# An antibody Fv against the mRNA interferase RelE

The target is RelE from Acetobacter: MTSKNEYGIEFSVSAKKEWDKLSGDIKKQFKKKLEKLRFDPYAAPRLRGDLHGLFKVKLRSSGFRMIYQVIDDEIVILILGVGKRNNDDIYTSMKTRI

The starting Fv: VH: EVQLQESGAELMKPGASVKISCKATGYTFTYEIFEWIKQRPGHSLEWIGEIVLFNGKTYYNEKVKGKVTFTADASSNTAYMQLSSLTSEDSAVYYCARYYEDDTYWGQGTTLTVSS VL: DIELTQSPATLSVTPGDSVSLSCRASQSVHRDLHWYQQKSHESPRLLIKYVTESSSGIPSRFSGSGSGTDFTLSINSVETEDFGVYFCQQTGSLPLTFGGGTKLDIK

The predicted pose of the binder on its target:
Amino acid sequence: MTSKNEYGIEFSVSAKKEWDKLSGDIKKQFKKKLEKLRFDPYAAPRLRGDLHGLFKVKLRSSGFRMIYQVIDDEIVILILGVGKRNNDDIYTSMKTRI
Amino acid sequence: EVQLQESGAELMKPGASVKISCKATGYTFTYEIFEWIKQRPGHSLEWIGEIVLFNGKTYYNEKVKGKVTFTADASSNTAYMQLSSLTSEDSAVYYCARYYEDDTYWGQGTTLTVSS
Amino acid sequence: DIELTQSPATLSVTPGDSVSLSCRASQSVHRDLHWYQQKSHESPRLLIKYVTESSSGIPSRFSGSGSGTDFTLSINSVETEDFGVYFCQQTGSLPLTFGGGTKLDIK
């Protein structure tokens, strides 16, 4: 019988820079979502198309998105990007980060 | 509101090729995915594949390998599906659907009839 | 390919009844399961995305539940406009697949 692992949270270089620019309120909202996802990282919506295999966390009221990858072998959620949905920049930039 | 307009109904002979268009109007985005779905009469929906508008990347259901080609024109926000070497098994309604940010909007469907 | 099995194939009800439609996946699709409605001679319409999230403009009488392999679409107090065919779709694995549909008929 196996127990669920608590996944670590890691940031790519690009994602860390984006995270550091967020307001404390936005960071708090993301941290709350990540607390649940650390025990079930597949519970978030999966991205489609050429980003299939990545996951999205959405802050509905603020329009912020966080994109992450699950690395099961390392028991890690790797955050690849954080930002607003403006002009799809967060999505179009993901190919250079994976 | 996003609206999808597909090209009109087609009557085709076996062995011919046809190109179905799907134009999105209204609110548009850079990172959109156009999906193509086949529905034969009395049957369920069958995913044919998709094209990512911004970079032209395509994904095909293995079942349609060699039958179908997707292209897109980002400047006109139009996706295309070409079916080749038509047979009666290709007779169906073909839907395009546009996916963006967890929302999917469907075109009206294009009826394709392949008949001797 | 992930196979989605819907049951029942047909469900006959009177307006005002509440119903539940089942969708079972051959392997886990986590929360990447969606529900569509298709009325006669119309294109499909997205009702519920990611198991529980209502699409824009969908009446509150439609709700979804489940996880992993077993999913349910519930319709509280069926209205005459609800008759048609309901499909589930998974987007967790390529190729994307649809269930065979459940036809909701008037009794």

Numbering is sequential along each chain and follows no antibody scheme. Binder residues are marked VH or VL, and unmarked residues belong to RelE.

The site is built mainly from a loop running from Y42 to H52, a basic patch of K56, K58, R60, R65 and R85, and a helical stretch carrying D88, Y91 and T92. VL meets the start of the loop, both chains surround R48, CDR-H3 faces the basic patch, and CDR-H1 reaches from D50 to the helix. All structures and binding outcomes here are computed, and none has been measured.

## CDR-H3 and the basic patch

The first variant makes E to D at VH position 101, and the predicted outcome against the starting design is a gain. The glutamate already forms salt bridges with K56 and R65, lies against R85 and hydrogen-bonds to Y91. Aspartate keeps all of this and adds a salt bridge to R85, while neighbouring VH Y100 gains a hydrogen bond to the R85 backbone. The shorter side chain probably centres the carboxylate better among the positive charges. This becomes the incumbent, the best design so far, on which the next variants are built and judged.

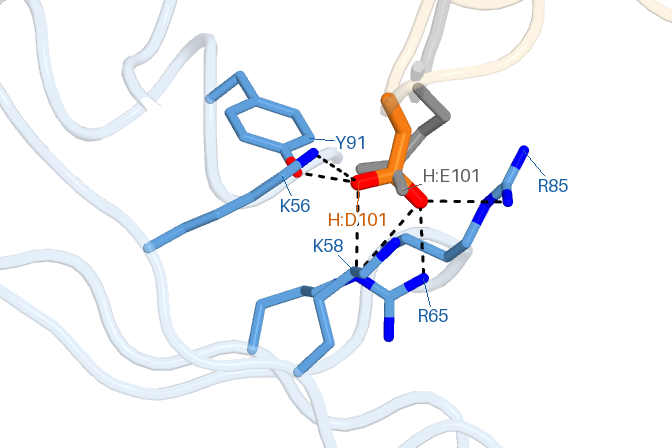
E to D at VH position 101 among K56, K58, R65, R85 and Y91, with the old side chain gray, the new one orange and target residues blue. Each close-up shows one of several predicted models, with close polar atoms joined by dashes; only those that persist from model to model count as bonds in the text.

The variant bearing Y to R at VH position 59 and Y to L at VH position 100 is predicted to stick about as well as the incumbent. The arginine only grazes G49 and D50, where the tyrosine packs, and the leucine gives up R85 and Y91. Other CDR-H3 contacts to that pair also go, but CDR-H1 makes new ones with R85, N87 and G49, which may compensate. Neither substitution is kept.

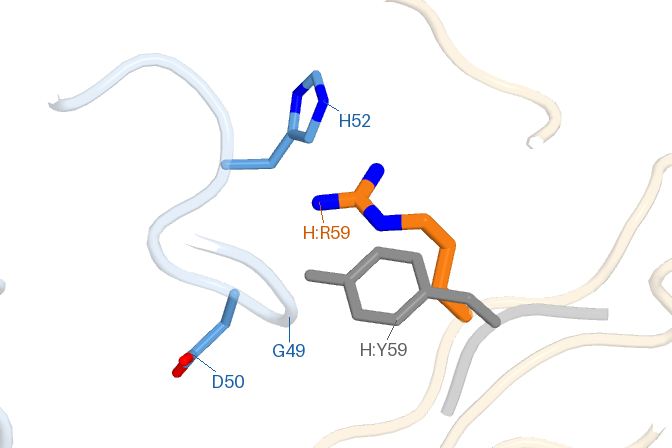
Y to R at VH position 59, beside G49, D50 and H52.

## CDR-L3 and the neighbouring VH loops

Carrying L to Q at VL position 94, the binder is expected to attach with about equal firmness. The leucine has no steady contact, and the glutamine merely brushes G49 and H52. A backbone hydrogen bond appears between VL G92 and H52 without evident benefit, so the incumbent stands.

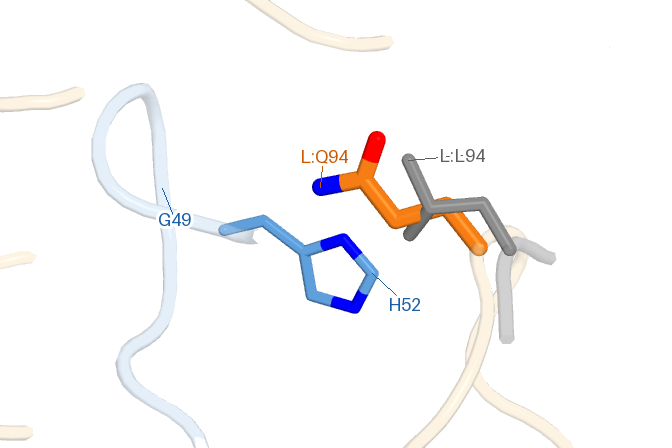
L to Q at VL position 94, near G49 and H52.

The next variant combines N to V at position 55, Y to L at position 100 and T to D at position 104 in VH with T to G at VL position 91. Predicted affinity decreases sharply. In the incumbent, VH N55 hydrogen-bonds to D50, VH Y100 engages R85 and Y91, VL T91 rests on R48, and VH T104 has no lasting contact. The variant cannot be placed reliably on RelE, so there are no new contacts to explain the loss.

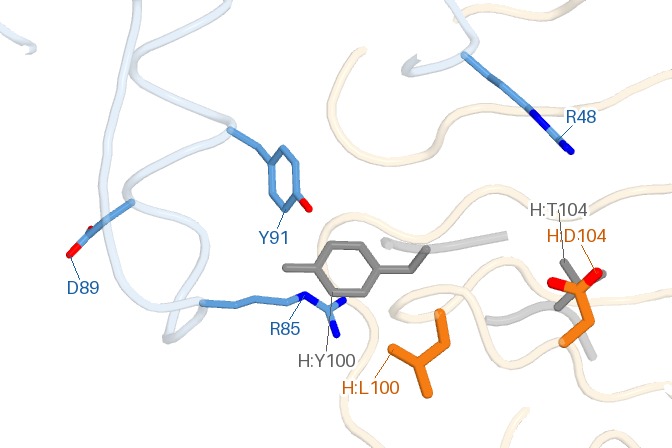
Y to L at VH position 100 and T to D at VH position 104, with R48, R85, D89 and Y91.

For L to G at VL position 94, the computed outcome is a wash. Neither residue holds the target steadily, and the bond from VL G92 to H52 appears again. With leucine, glutamine and glycine faring alike, this side chain seems to matter little. Leucine stays.

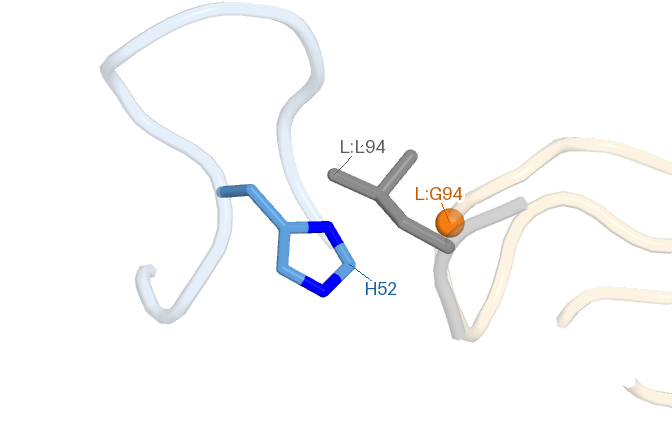
L to G at VL position 94, with H52.

## The VH loops and the VL rim

The variant with Y to L at VH position 31 and E to Q at VL position 53 is predicted to stick far worse than the incumbent. The tyrosine hydrogen-bonds to both side chain and backbone of D50 and packs against L51 and Y91, whereas leucine retains only Y91. The neutral glutamine forfeits the glutamate's salt bridges to K58 and R60. Polar anchors vanish in both chains, and either loss could be responsible.

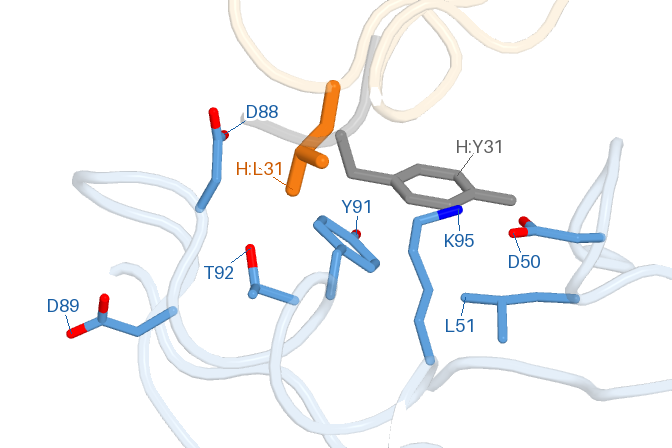
Y to L at VH position 31, with D50, L51, D88, Y91 and T92.

With T to K at VH position 30 and T to S at VL position 91, the binder is expected to attach more firmly. The VH side chain shifts its packing from T92 to D88, while the VL serine rests on R48 as the threonine does. A lysine may suit the acidic neighbourhood of D88, but no salt bridge is modelled and neither substitution is tested alone. Both pass into the new incumbent.

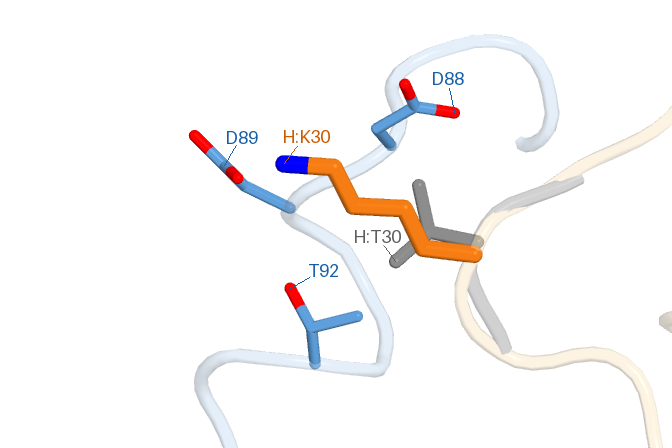
T to K at VH position 30, beside D88, D89 and T92.

Following D to N at VH position 103, predicted affinity decreases. The aspartate forms a salt bridge with R85, while asparagine, nearly the same shape but uncharged, finds no stable partner. The charge appears to be what counts, and the aspartate is retained.

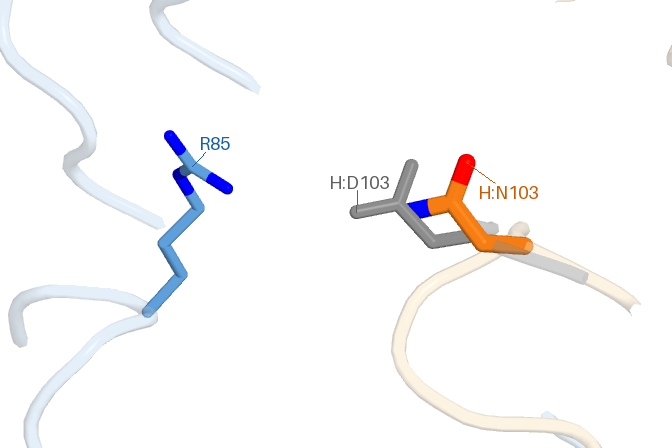
D to N at VH position 103, with R85.

Another variant makes F to Y at position 29, Y to F at position 31, I to S at position 33 and Y to W at position 99, all in VH. The predicted outcome is a heavy loss. VH Y29 lacks the phenylalanine's contact with N86. VH F31 loses the hydrogen bonds to D50 and L51 and lies against D88, T92 and K95. VH S33 lets go of R48, although VH W99 still packs there. Grip on the target loop seems to loosen, but no single substitution can be blamed.

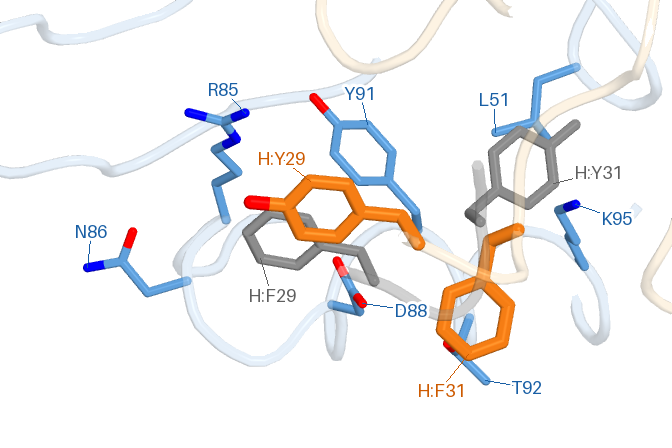
Y to F at VH position 31 and F to Y at VH position 29, with L51, R85, N86, D88, Y91, T92 and K95.

The binder bearing Y to E at VH position 99 and R to W at VL position 31 is modelled as sticking far worse than the incumbent. The glutamate still touches R48 but forms no salt bridge with it. The tryptophan keeps the A43 contact and adds a hydrogen bond to D40, while VH loses packing on N86 and T92. The local contacts explain little, though an acid may be a poor replacement for a ring when VH E35 already pairs with R48.

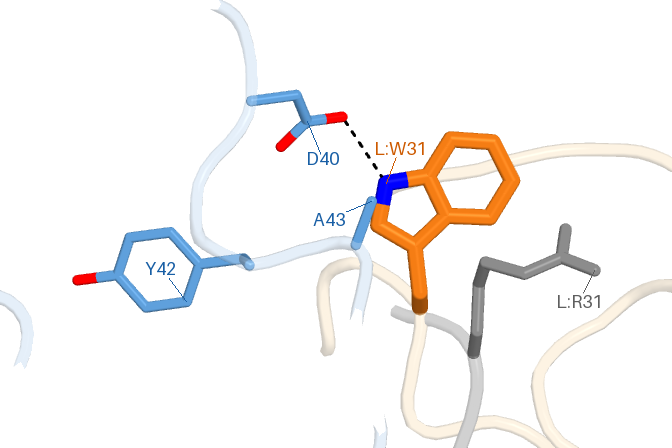
R to W at VL position 31, near D40, Y42 and A43.

Carrying only Y to F at VH position 31, the binder is expected to attach much less firmly. The ring still packs against L51 and Y91, but the hydrogen bonds to the D50 side chain and the D50 and L51 backbone are gone. Nearby VH contacts with N86, T92 and D50 also lapse. Since only a hydroxyl is removed, it probably fastens the ring to the loop, which fits both earlier losses involving this tyrosine.

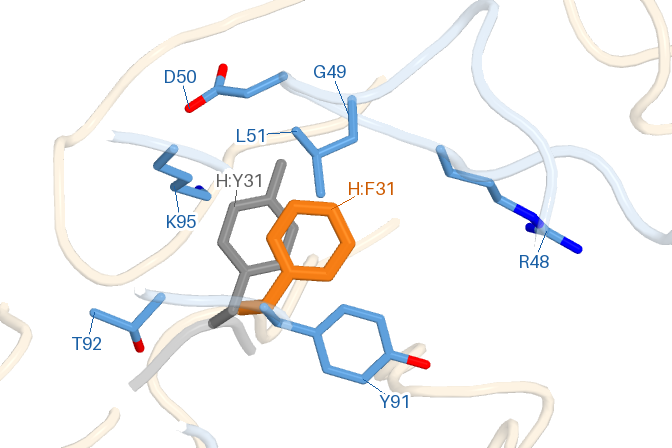
Y to F at VH position 31, with D50, L51, Y91, T92 and K95.

After I to F at VH position 33, computed affinity falls steeply. The phenylalanine keeps the isoleucine's contact with R48 and also reaches G49. However, VH N55 loses its hydrogen bond to D50, VH Y31 its bond to the L51 backbone, and VH F54 its packing on T92. New backbone bonds form to R48 and D50, but the bulkier ring seems to push its neighbours out of their better arrangement.

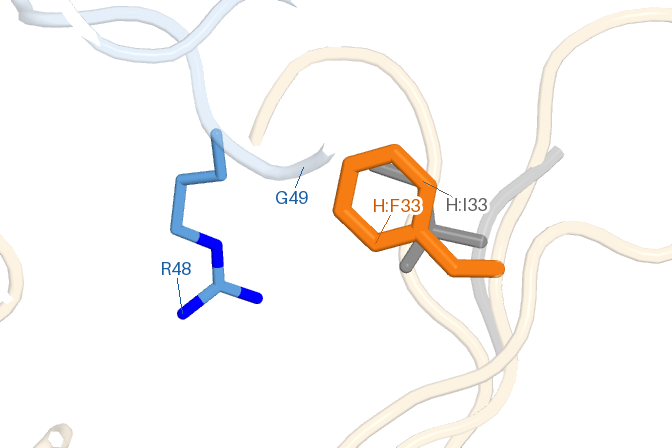
I to F at VH position 33, against R48 and G49.

## The VL loops along A43 to H52

The next variant makes R to S at position 31, D to N at position 32, Y to S at position 50 and L to F at position 96, all in VL. The predicted outcome is a gain, and it becomes the incumbent. VL S31 replaces packing on A43 with a hydrogen bond to its backbone. VL N32 keeps the bond to the R46 backbone but drops the salt bridge, and VL S50 largely releases P45. VL F96 packs against R48 and H52, where leucine hardly reaches R48, and VL S91 trades its R48 contact for a backbone bond to H52. A better fit along the loop may outweigh what is lost, but the credit belongs to the set.

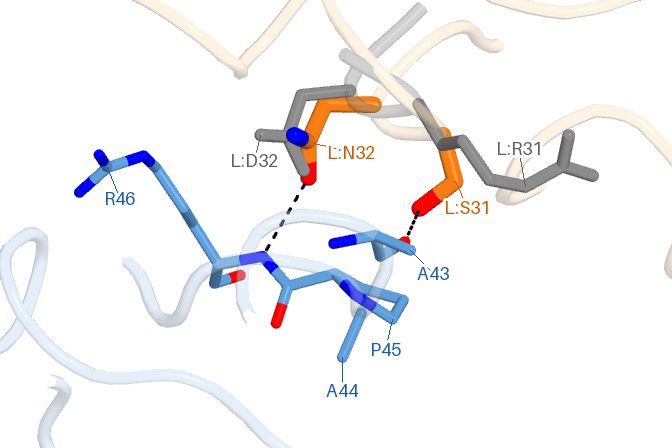
D to N at VL position 32 and R to S at VL position 31, along A43, A44, P45 and R46.

A variant with T to S at VH position 104, plus S to R at position 31, N to D at position 32 and G to A at position 92 in VL, is predicted to stick far worse. VH position 104 stays out of contact. The reversions exchange the A43 hydrogen bond for packing and restore the R46 salt bridge, while the alanine loses the glycine's backbone bond to R46. Its methyl group may distort CDR-L3, though the reversions could contribute too.

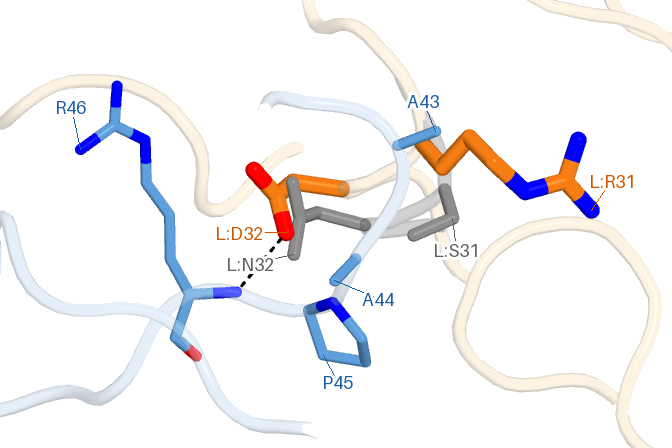
N to D at VL position 32 and S to R at VL position 31, along A43, A44, P45 and R46.

With F to S at VL position 96, the binder is expected to attach about as firmly as the incumbent. Packing on R48 and H52 disappears, along with the bond from VL S91 to H52, but VL H34 gains a hydrogen bond to R48 that may compensate. The ring therefore looks dispensable, although the incumbent keeps it.

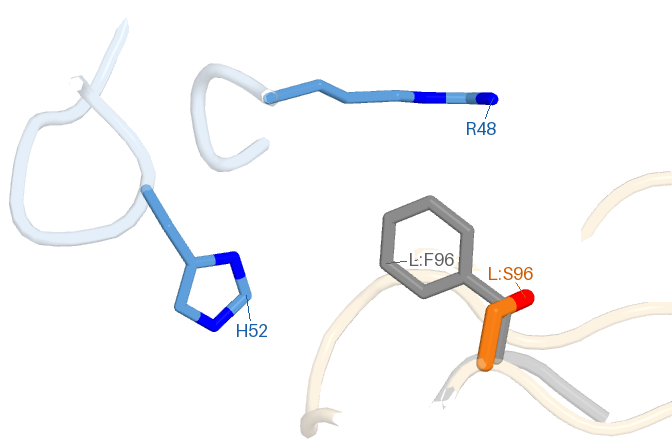
F to S at VL position 96, beside R48 and H52.

## The whole interface

The best design carries T to K at position 30 and E to D at position 101 in VH. In VL it carries R to S at position 31, D to N at position 32, Y to S at position 50, T to S at position 91 and L to F at position 96. It is predicted to bind far better than the start, with a confidently modelled interface.

Its sequence: VH: EVQLQESGAELMKPGASVKISCKATGYTFKYEIFEWIKQRPGHSLEWIGEIVLFNGKTYYNEKVKGKVTFTADASSNTAYMQLSSLTSEDSAVYYCARYYDDDTYWGQGTTLTVSS VL: DIELTQSPATLSVTPGDSVSLSCRASQSVHSNLHWYQQKSHESPRLLIKSVTESSSGIPSRFSGSGSGTDFTLSINSVETEDFGVYFCQQSGSLPFTFGGGTKLDIK

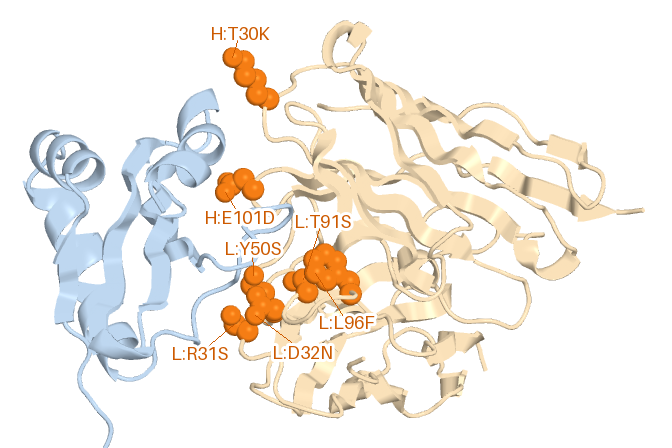
The final complex, with RelE pale blue, the Fv pale orange and side chains that differ from the start as orange spheres.

The predictions favor an acidic CDR-H3 against the basic patch: aspartate over glutamate at VH 101, and aspartate over asparagine at VH 103. VH D102 and VL E53 add salt bridges there, though neither is tested alone. Between loop and helix, they favor tyrosine at VH 31, supplying both a ring and a hydroxyl. Around R48, the favored design keeps VH I33, VH E35 and VH Y99.

Support is less direct for lysine at VH 30, small neutral polar residues at VL 31, 32, 50 and 91, and glycine at VL 92, because these positions change only in combination. VL 94 and 96 tolerate quite different side chains. What the predictions most clearly disfavor is removing the hydroxyl at VH 31, putting a bulky ring at VH 33, or neutralizing the charge at VH 103.